# Reworking a minibinder against a Leptospira helix-turn-helix protein

The target is a DNA-binding helix-turn-helix protein from Leptospira.

Target sequence: MTDEAKRLQKFMKQLGLTQVQIANETGYSQASISRYINGRDMDMQFLLKLKERYNANPIWFPTGEGSMFLSSSEELDKQTDEIRFLIRGLKEREGMLQFVQRIVKTTDSEWKKVQEMVRLLLGQDD

Starting minibinder: SSKKKIKKLKIKVFRLLLQALIFAIADEDGEDDEEERKKKEKSAEEIKELIEEVEEVEEEEEDEKDKKKLRRMIDSLQDALDLVMIMLQ

Structure prediction before any mutation:
Amino acid sequence: MTDEAKRLQKFMKQLGLTQVQIANETGYSQASISRYINGRDMDMQFLLKLKERYNANPIWFPTGEGSMFLSSSEELDKQTDEIRFLIRGLKEREGMLQFVQRIVKTTDSEWKKVQEMVRLLLGQDD
Amino acid sequence: SSKKKIKKLKIKVFRLLLQALIFAIADEDGEDDEEERKKKEKSAEEIKELIEEVEEVEEEEEDEKDKKKLRRMIDSLQDALDLVMIMLQ
């Protein structure tokens, strides 16, 4: 059983939802709901129906990150803006994407050396 | 209501931007390169489709504040699409 399927079952248990109720609320067939419960990857449209009907966090199902339910429109806006800022940095600064990809692959020891070099070049304080 | 429709679009935008960021920082070694490329191509198509959807909603929206939010979504999606396309080069 996939982690995504386990999270869908957890979601249903917490809300007291049956497969029939989800099918009716989302417009999906009960057969499709059964397949999701048994490990079929949940498509984006289905996740958005869960968000629409139950305030479910669509990121939580495939990744386990965040909470089962969304916090608020303001928190979502803040998180989206933060991600956009990172995306712009990665795409616009020459060599940044490749640099970040390399840094993520470092060992803990190598990472400490990188942090030391950055401190020596740029300073510890803002 | 248009407020509920805009909120639904916000979650789609958040999902696709996060996905683009994860593609950029996750290491996809070796034997999975073709499969990971297909995931990025699918994501790029999803972003393009959502841009079109948001553009349609923005065009019909009468509230200038809401039109501004929708234009910001389009700009964010374009940023994500640009990043994904760089990775596909």
């Amino acid at each position: 059983m996939t982690d995504e399927a386990k999270r869908l079952q957890k979601f249903m248990k917490q809300l007291g939802l049956t497969q029939v109720q989800i099918a009716n609320e989302t417009g999906y067939s009960q057969a499709s709901i059964s397949r999701y419960i048994n490990g079929r990857d949940m498509d984006m449209q289905f996740l958005l129906k869960l968000k629409e009907r139950y305030n479910a966090n669509p990121i939580w199902f495939p990744t386990g990150e965040g909470s089962m339910f969304l916090s608020s429109s303001e928190e979502l806006d803040k998180q989206t803006d933060e991600i956009r800022f990172l995306i712009r940095g990665l795409k616009e600064r020459e060599g940044m994407l490749q640099f970040v990809q390399r840094i993520v692959k470092t060992t803990d020891s190598e990472w400490k050396k990188v942090q030391e070099m950055v401190r020596l070049l740029l300073g510890q304080d803002d | 209501s248009s407020k509920k429709k805009i909120k639904k679009l916000k979650i789609k935008v958040f999902r696709l931007l996060l996905q683009a960021l994860i593609f950029a920082i996750a290491d996809e070694d070796g034997e999975d390169d073709e499969e990971e490329r297909k995931k990025k191509e699918k994501s790029a198509e999803e972003i393009k489709e959502l841009i079109e959807e948001v553009e349609e909603v923005e065009e019909e929206e009468e509230d200038e504040k809401d039109k501004k939010k929708l234009r910001r979504m389009i700009d964010s999606l374009q940023d994500a699409l640009d990043l994904v396309m760089i990775m596909l080069q």

Every structure and every effect on binding described here is a computed prediction, not a measurement.

## Round 1

The binder swaps Arg15→Glu, Leu17→Tyr and Arg72→Ile give a variant that ranks far worse than the start. Originally, binder Leu17 rests against target Arg84 and Ile87, binder Arg72 forms a salt bridge with target Asp81, and binder Arg15 has no lasting partner. The variant cannot be placed reliably on the target. Crowding by the tyrosine or loss of the salt bridge could be responsible, as could the new acid.

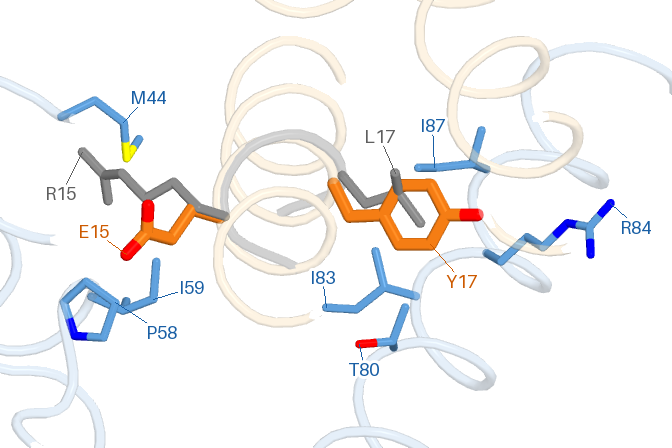
Binder Leu17→Tyr and Arg15→Glu, laid onto the earlier pose near target Ile59, Arg84 and Ile87, with old side chains gray, new ones orange and target residues blue. Only one of the repeated predictions is pictured each time, with dashes for its possible hydrogen bonds; the text goes by what most predictions agree on, which may be fewer bonds.

## Round 2

Ala24→Tyr with Leu83→Met is predicted to diminish binding sharply. In the starting design, binder Ala24 hydrogen-bonds through its backbone to target Gln101, while binder Leu83 sits among target Ile87, Leu90, Lys91 and Leu97, a largely nonpolar patch well suited to leucine. No dependable pose emerges for the variant, so a poor fit at either site is only a guess.

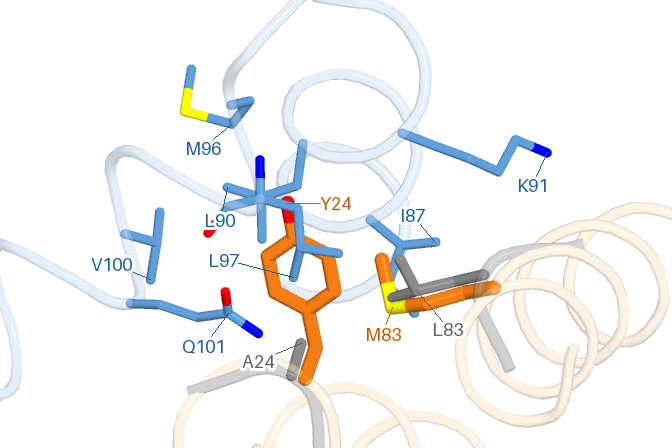
Binder Leu83→Met and Ala24→Tyr, with target Ile87, Leu90, Leu97 and Gln101.

## Round 3

With Lys7→His, Leu18→Ala and Ile86→Val, predicted affinity is about the same, and the start is retained. The pose shifts, and binder His7 meets target Phe69, where the lysine had no regular contact. Binder Leu18 lay against target Ile59 and Ile83, but alanine only grazes the latter. Binder Val86 gives up the isoleucine's contact with target Lys91 and just brushes target Leu97. Gains near the binder's N-terminus may offset what the smaller side chains lose.

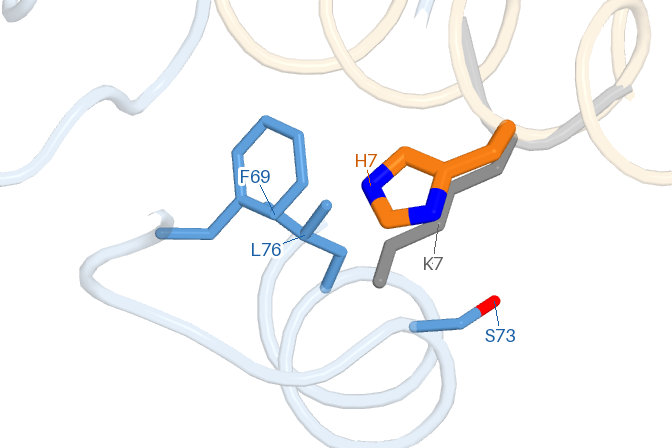
Binder Lys7→His near target Phe69, Ser73 and Leu76, with the old binder laid onto the new pose.

## Round 4

Ser76→Trp and Leu83→Tyr make a much poorer predicted binder. Binder Ser76 only skims target Arg84, whereas binder Leu83 is already well seated by target Ile87, Leu90 and Leu97. Two large rings on the same face of the binder's third helix may be more than the interface can take, though there is no trustworthy pose to confirm it.

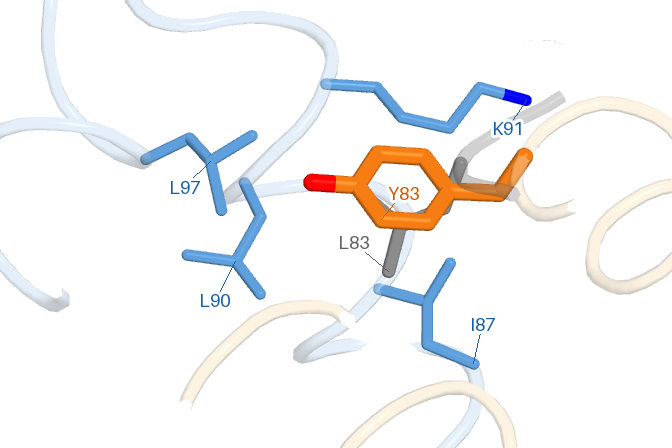
Binder Leu83→Tyr among target Ile87, Leu90, Lys91 and Leu97.

## Round 5

The pair Arg15→Gln and Ile86→Met ranks level with the start and is not kept. Binder Gln15, like the arginine, finds no stable partner, and binder Met86 leans on target Lys91 as the isoleucine did. Either nonpolar side chain seems able to cover the lysine's hydrocarbon stem.

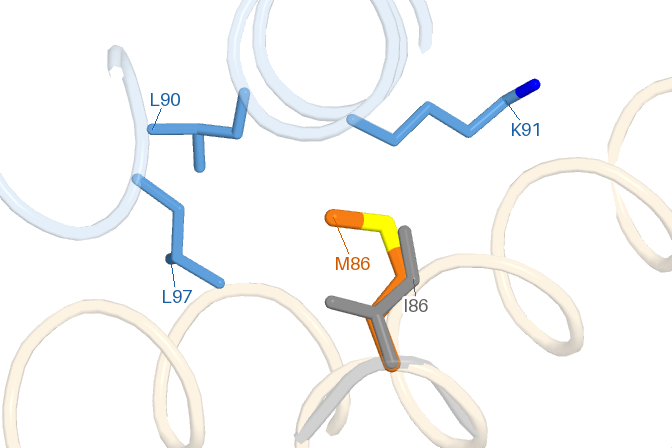
Binder Ile86→Met beside target Leu90, Lys91 and Leu97.

## Round 6

Combining Leu17→Glu, Leu83→Ala and Ile86→His underperforms badly in silico. Both binder leucines contact target Ile87, and binder Ile86 lies along target Lys91. The variant's placement is uncertain, but making these residues charged, small and polar, respectively, plausibly removes too much hydrophobic surface at once.

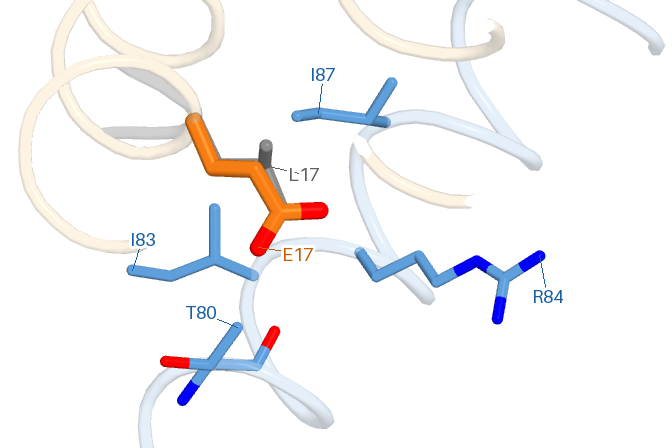
Binder Leu17→Glu, laid onto the earlier pose, with target Thr80, Ile83, Arg84 and Ile87.

## Round 7

After Arg15→Met and Asp79→Leu, predicted affinity is lower, so the start remains the best design so far. Binder Asp79 forms salt bridges with a basic cluster on the target: Arg84, Arg88 and Lys91. Leucine touches the same residues but cannot balance their charge, and binder Leu83 and Ile86 lose contact with target Lys91. Binder Met15 gains target Met44, Leu48 and Pro58, apparently too little to compensate.

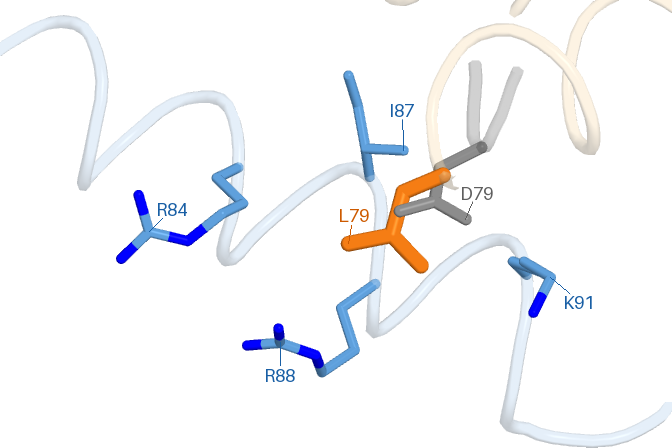
Binder Asp79→Leu facing target Arg84, Ile87, Arg88 and Lys91.

## Round 8

Lys4→Ala with Lys7→Arg is predicted to boost binding, and both swaps are carried forward. Neither lysine held the target consistently. Now binder Ala4 rests on target Leu15, and binder Arg7 lies against target Leu15 and Phe69. Further along, binder Ile11 gains target Tyr54, and binder Arg15 meets target Arg53 despite their like charges.

A methyl group and arginine's flat guanidinium can both lie well against nonpolar side chains, so the pair probably helps seat this end of the first helix. Their individual shares are unknown.

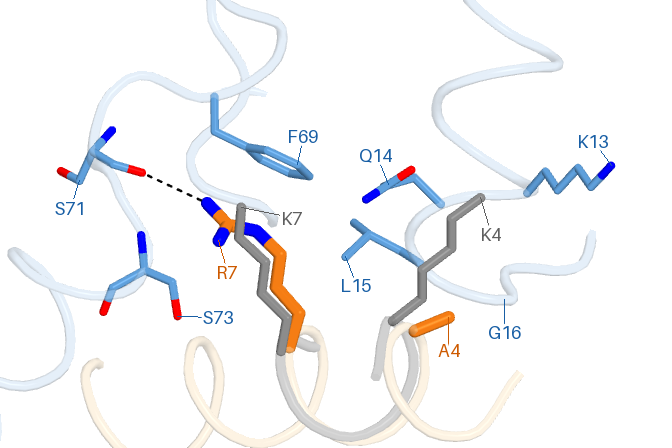
Binder Lys7→Arg and Lys4→Ala near target Leu15 and Phe69, with the old binder laid onto the new pose.

## Round 9

A variant carrying Leu17→Ser and Ser76→Ile outperforms the best design so far in silico and replaces it. Binder position 17 gives up its packing against target Arg84 and Ile87, leaving a serine that only brushes target Ile83 and Ile87. Binder Ser76, by now resting on target Arg84, becomes an isoleucine that also covers target Thr80. Elsewhere, binder Ile25 reaches target Val104. Moving bulk from the first helix to the third may let them settle more comfortably against the target.

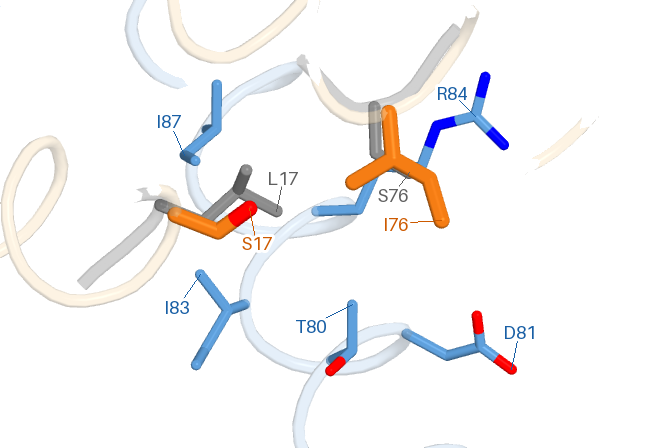
Binder Leu17→Ser and Ser76→Ile, with target Thr80, Ile83, Arg84 and Ile87.

## Round 10

Asp27→Ala, Asp29→Pro and Arg37→Phe leave predicted affinity essentially unchanged and are set aside. In the binder's loop, Asp27 made a backbone hydrogen bond to target Lys105, which binder Asp29 also grazed. Neither replacement keeps a contact, and binder position 37 has none before or after. Binder Ile86 gains target Leu97 as binder Ile25 loses target Val104. The loop contacts appear to matter little.

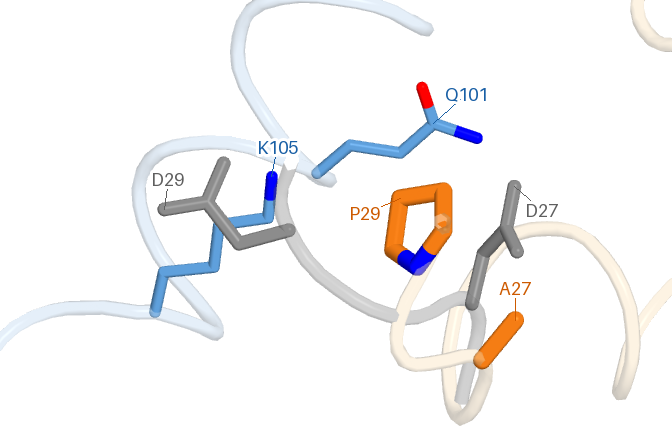
Binder Asp27→Ala and Asp29→Pro near target Gln101 and Lys105.

## Round 11

With Asp75→Tyr and Asp79→Glu, the design ranks far worse. Binder Tyr75 lies on target Arg84, which the aspartate scarcely reached, and hydrogen-bonds to target Arg88. Binder Glu79 keeps the salt bridges to target Arg88 and Lys91 but loses the one to Arg84.

The first helix also rearranges: binder Lys3 and Ala4 gain contacts around target Leu15, while binder Arg7 and Ile11 let go of it. The longer acid, the new ring or both may push the binder off its earlier seat.

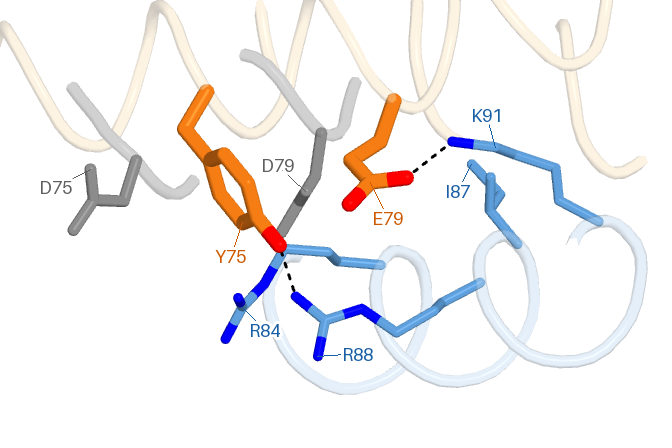
Binder Asp79→Glu and Asp75→Tyr, with target Arg84, Arg88 and Lys91.

## Round 12

Arg15→Asn, Leu18→Lys and Asp29→Pro yield a better predicted binder, which becomes the best design so far. Binder Arg15 held a positive charge close to target Arg53; the neutral asparagine instead hydrogen-bonds to that residue's backbone. Binder Lys18 preserves the leucine's contact with target Ile83, presumably through its aliphatic stem, and binder Lys12 gains a salt bridge to target Glu25.

Binder Pro29 drops a faint contact with target Lys105, and binder Ile25 leaves target Val104. Relief of charge repulsion is an attractive explanation for the gain, but the asparagine is not tested alone.

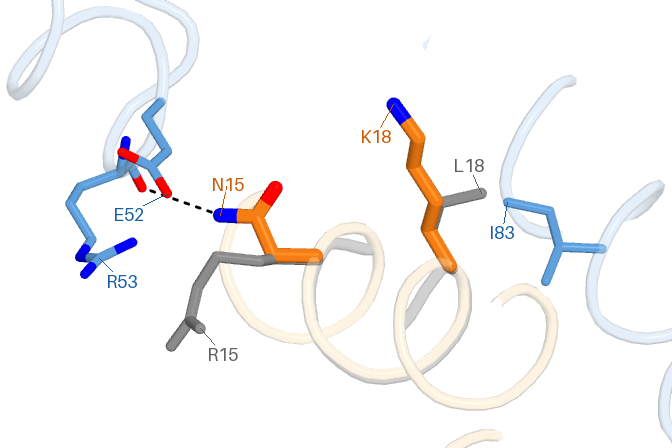
Binder Arg15→Asn and Leu18→Lys, with target Glu52, Arg53 and Ile83.

## Round 13

Predicted affinity is much lower with Asn15→Ile and Asp79→Ser. The side chain of binder Ile15 cannot hydrogen-bond to the backbone of target Arg53, and binder Ser79 loses the salt bridges to the basic cluster, merely skimming target Ile87 and Lys91. Binder Ala4 and Arg7 also come away from their patch. A new salt bridge from binder Asp75 to target Arg84 seems a poor substitute for the lost polar anchors.

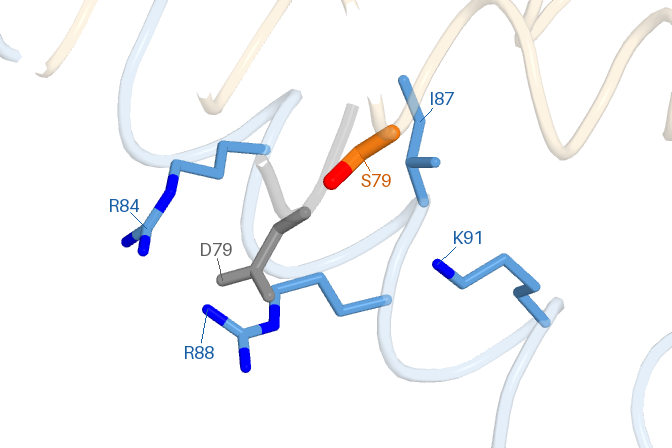
Binder Asp79→Ser opposite target Arg84, Ile87, Arg88 and Lys91.

## Round 14

Ser17→Ala and Glu56→Lys perform about as well in silico as the best design so far, which stays in place. Binder Ala17 touches target Ile83 and Ile87 as lightly as the serine did, suggesting that the hydroxyl adds little. Binder position 56, on the second helix, does not engage the target with either charge.

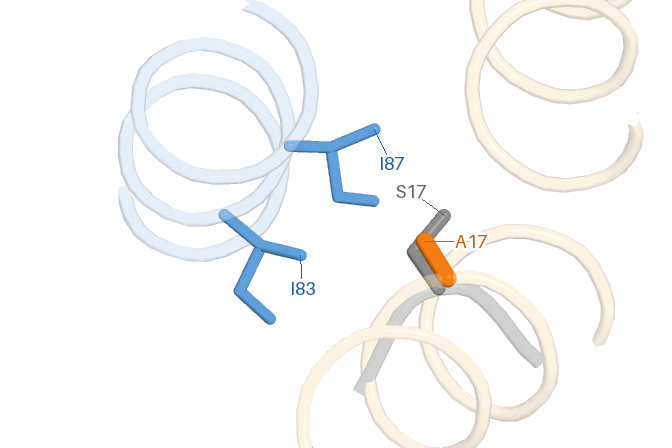
Binder Ser17→Ala beside target Ile83 and Ile87.

## Round 15

Together, Asn15→Asp and Asp82→Gln are predicted to diminish binding greatly. Binder Asp15 loses the backbone hydrogen bond and only grazes target Glu52 and Arg53. Aspartate has asparagine's shape but lacks its donor group, and the nearby glutamate may repel it. Binder Gln82 still lies against target Lys91, with a hydrogen bond replacing the salt bridge. Both swaps alter charge far more than size, and either could account for the drop.

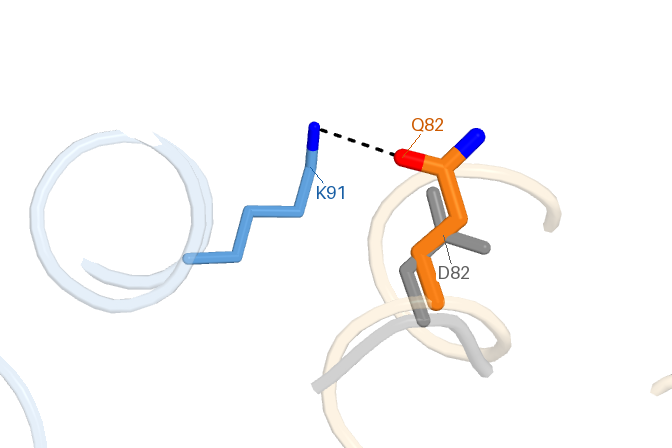
Binder Asp82→Gln next to target Lys91.

## Round 16

The combination of Ala4→Ser, Ile11→Leu and Lys12→Leu ranks worse. Binder Ser4 still meets target Leu15, and binder Leu11 keeps the isoleucine's partners, target Leu15, Tyr54, Asn55 and Leu76. The visible loss is the salt bridge from binder Lys12 to target Glu25, exchanged for a glancing contact with target Arg53. That is the likeliest cause, although subtler packing changes may contribute.

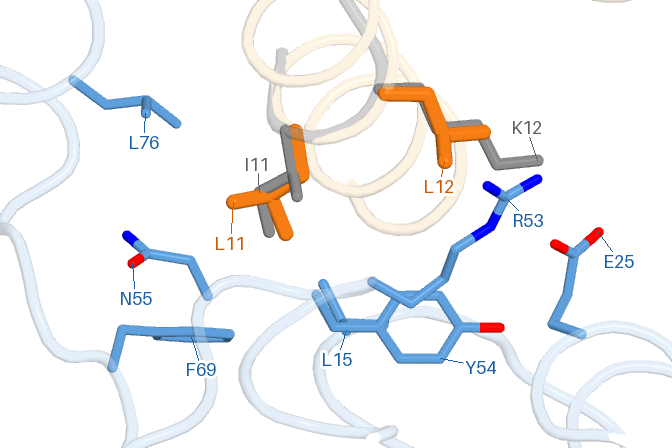
Binder Ile11→Leu and Lys12→Leu, with target Leu15, Glu25, Arg53, Tyr54 and Leu76.

## Round 17

Ile76→His with Leu83→Tyr underperforms in silico. Binder His76 stays against target Thr80 and Arg84 and adds a hydrogen bond to target Asp81. Binder Tyr83 keeps target Ile87, Leu90 and Leu97 and also reaches target Lys91, while binder Asp79 and Asp82 lose their packing against that lysine. The ring may disturb the lysine's fit with those acids, or histidine may suit its site less well than isoleucine.

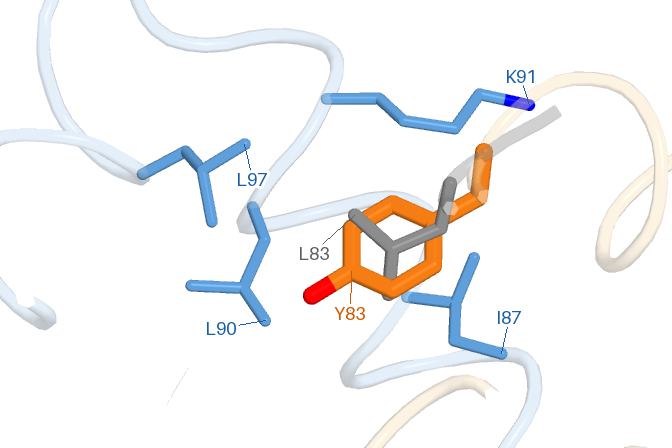
Binder Leu83→Tyr, with target Ile87, Leu90, Lys91 and Leu97.

## The final design

The overall best is the round 12 design, which ranks far better than the start. It carries Lys4→Ala, Lys7→Arg, Arg15→Asn, Leu17→Ser, Leu18→Lys, Asp29→Pro and Ser76→Ile, and its interface is predicted with confidence.

Final sequence: SSKAKIRKLKIKVFNLSKQALIFAIADEPGEDDEEERKKKEKSAEEIKELIEEVEEVEEEEEDEKDKKKLRRMIDILQDALDLVMIMLQ

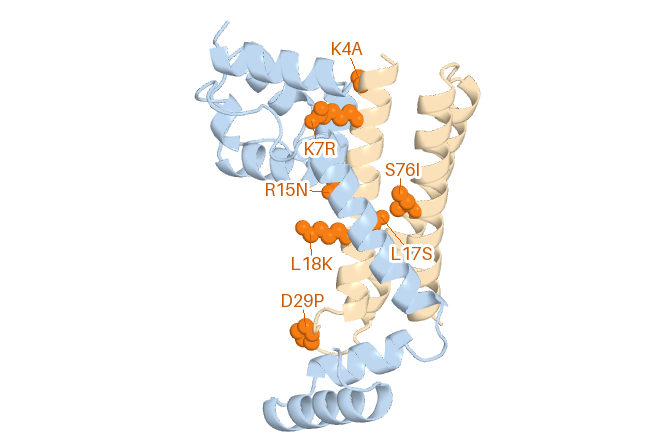
The whole final complex, with the target pale blue, the binder pale orange and side chains that differ from the start as orange spheres.

## What this target wants from a binder

The predictions favor an interface built from the binder's first and third helices. Because the swaps came in groups, preferences at single positions are inferences.

On the first helix, the favored pattern is a small residue at 4, arginine at 7 and isoleucine at 11, together covering target Leu15, Tyr54 and Phe69. Binder Lys12 pairs with target Glu25, and a neutral asparagine at 15 suits the backbone of target Arg53. Serine or alanine serves at binder position 17, and lysine is acceptable at 18. Binder Phe14 and Leu21 provide hydrophobic contact around target Ile83, while binder Lys10 pairs with target Asp77, though none of these was varied.

On the third helix, the predictions favor aspartates at 79 and 82, the first facing target Arg84, Arg88 and Lys91 and the second sharing that lysine. Binder Arg72 pairs with target Asp81. Aliphatic side chains complete the face: isoleucine at 76, leucine at 83 against target Ile87, Leu90 and Leu97, and isoleucine or methionine at 86.

The changes to avoid in the binder are those seen only in poorer predicted binders: replacing Asp79, even with glutamate; replacing Leu83; neutralizing Lys12 or Asp82; putting an acid at 15 or 17; and putting a ring at 17, 24, 75 or 76.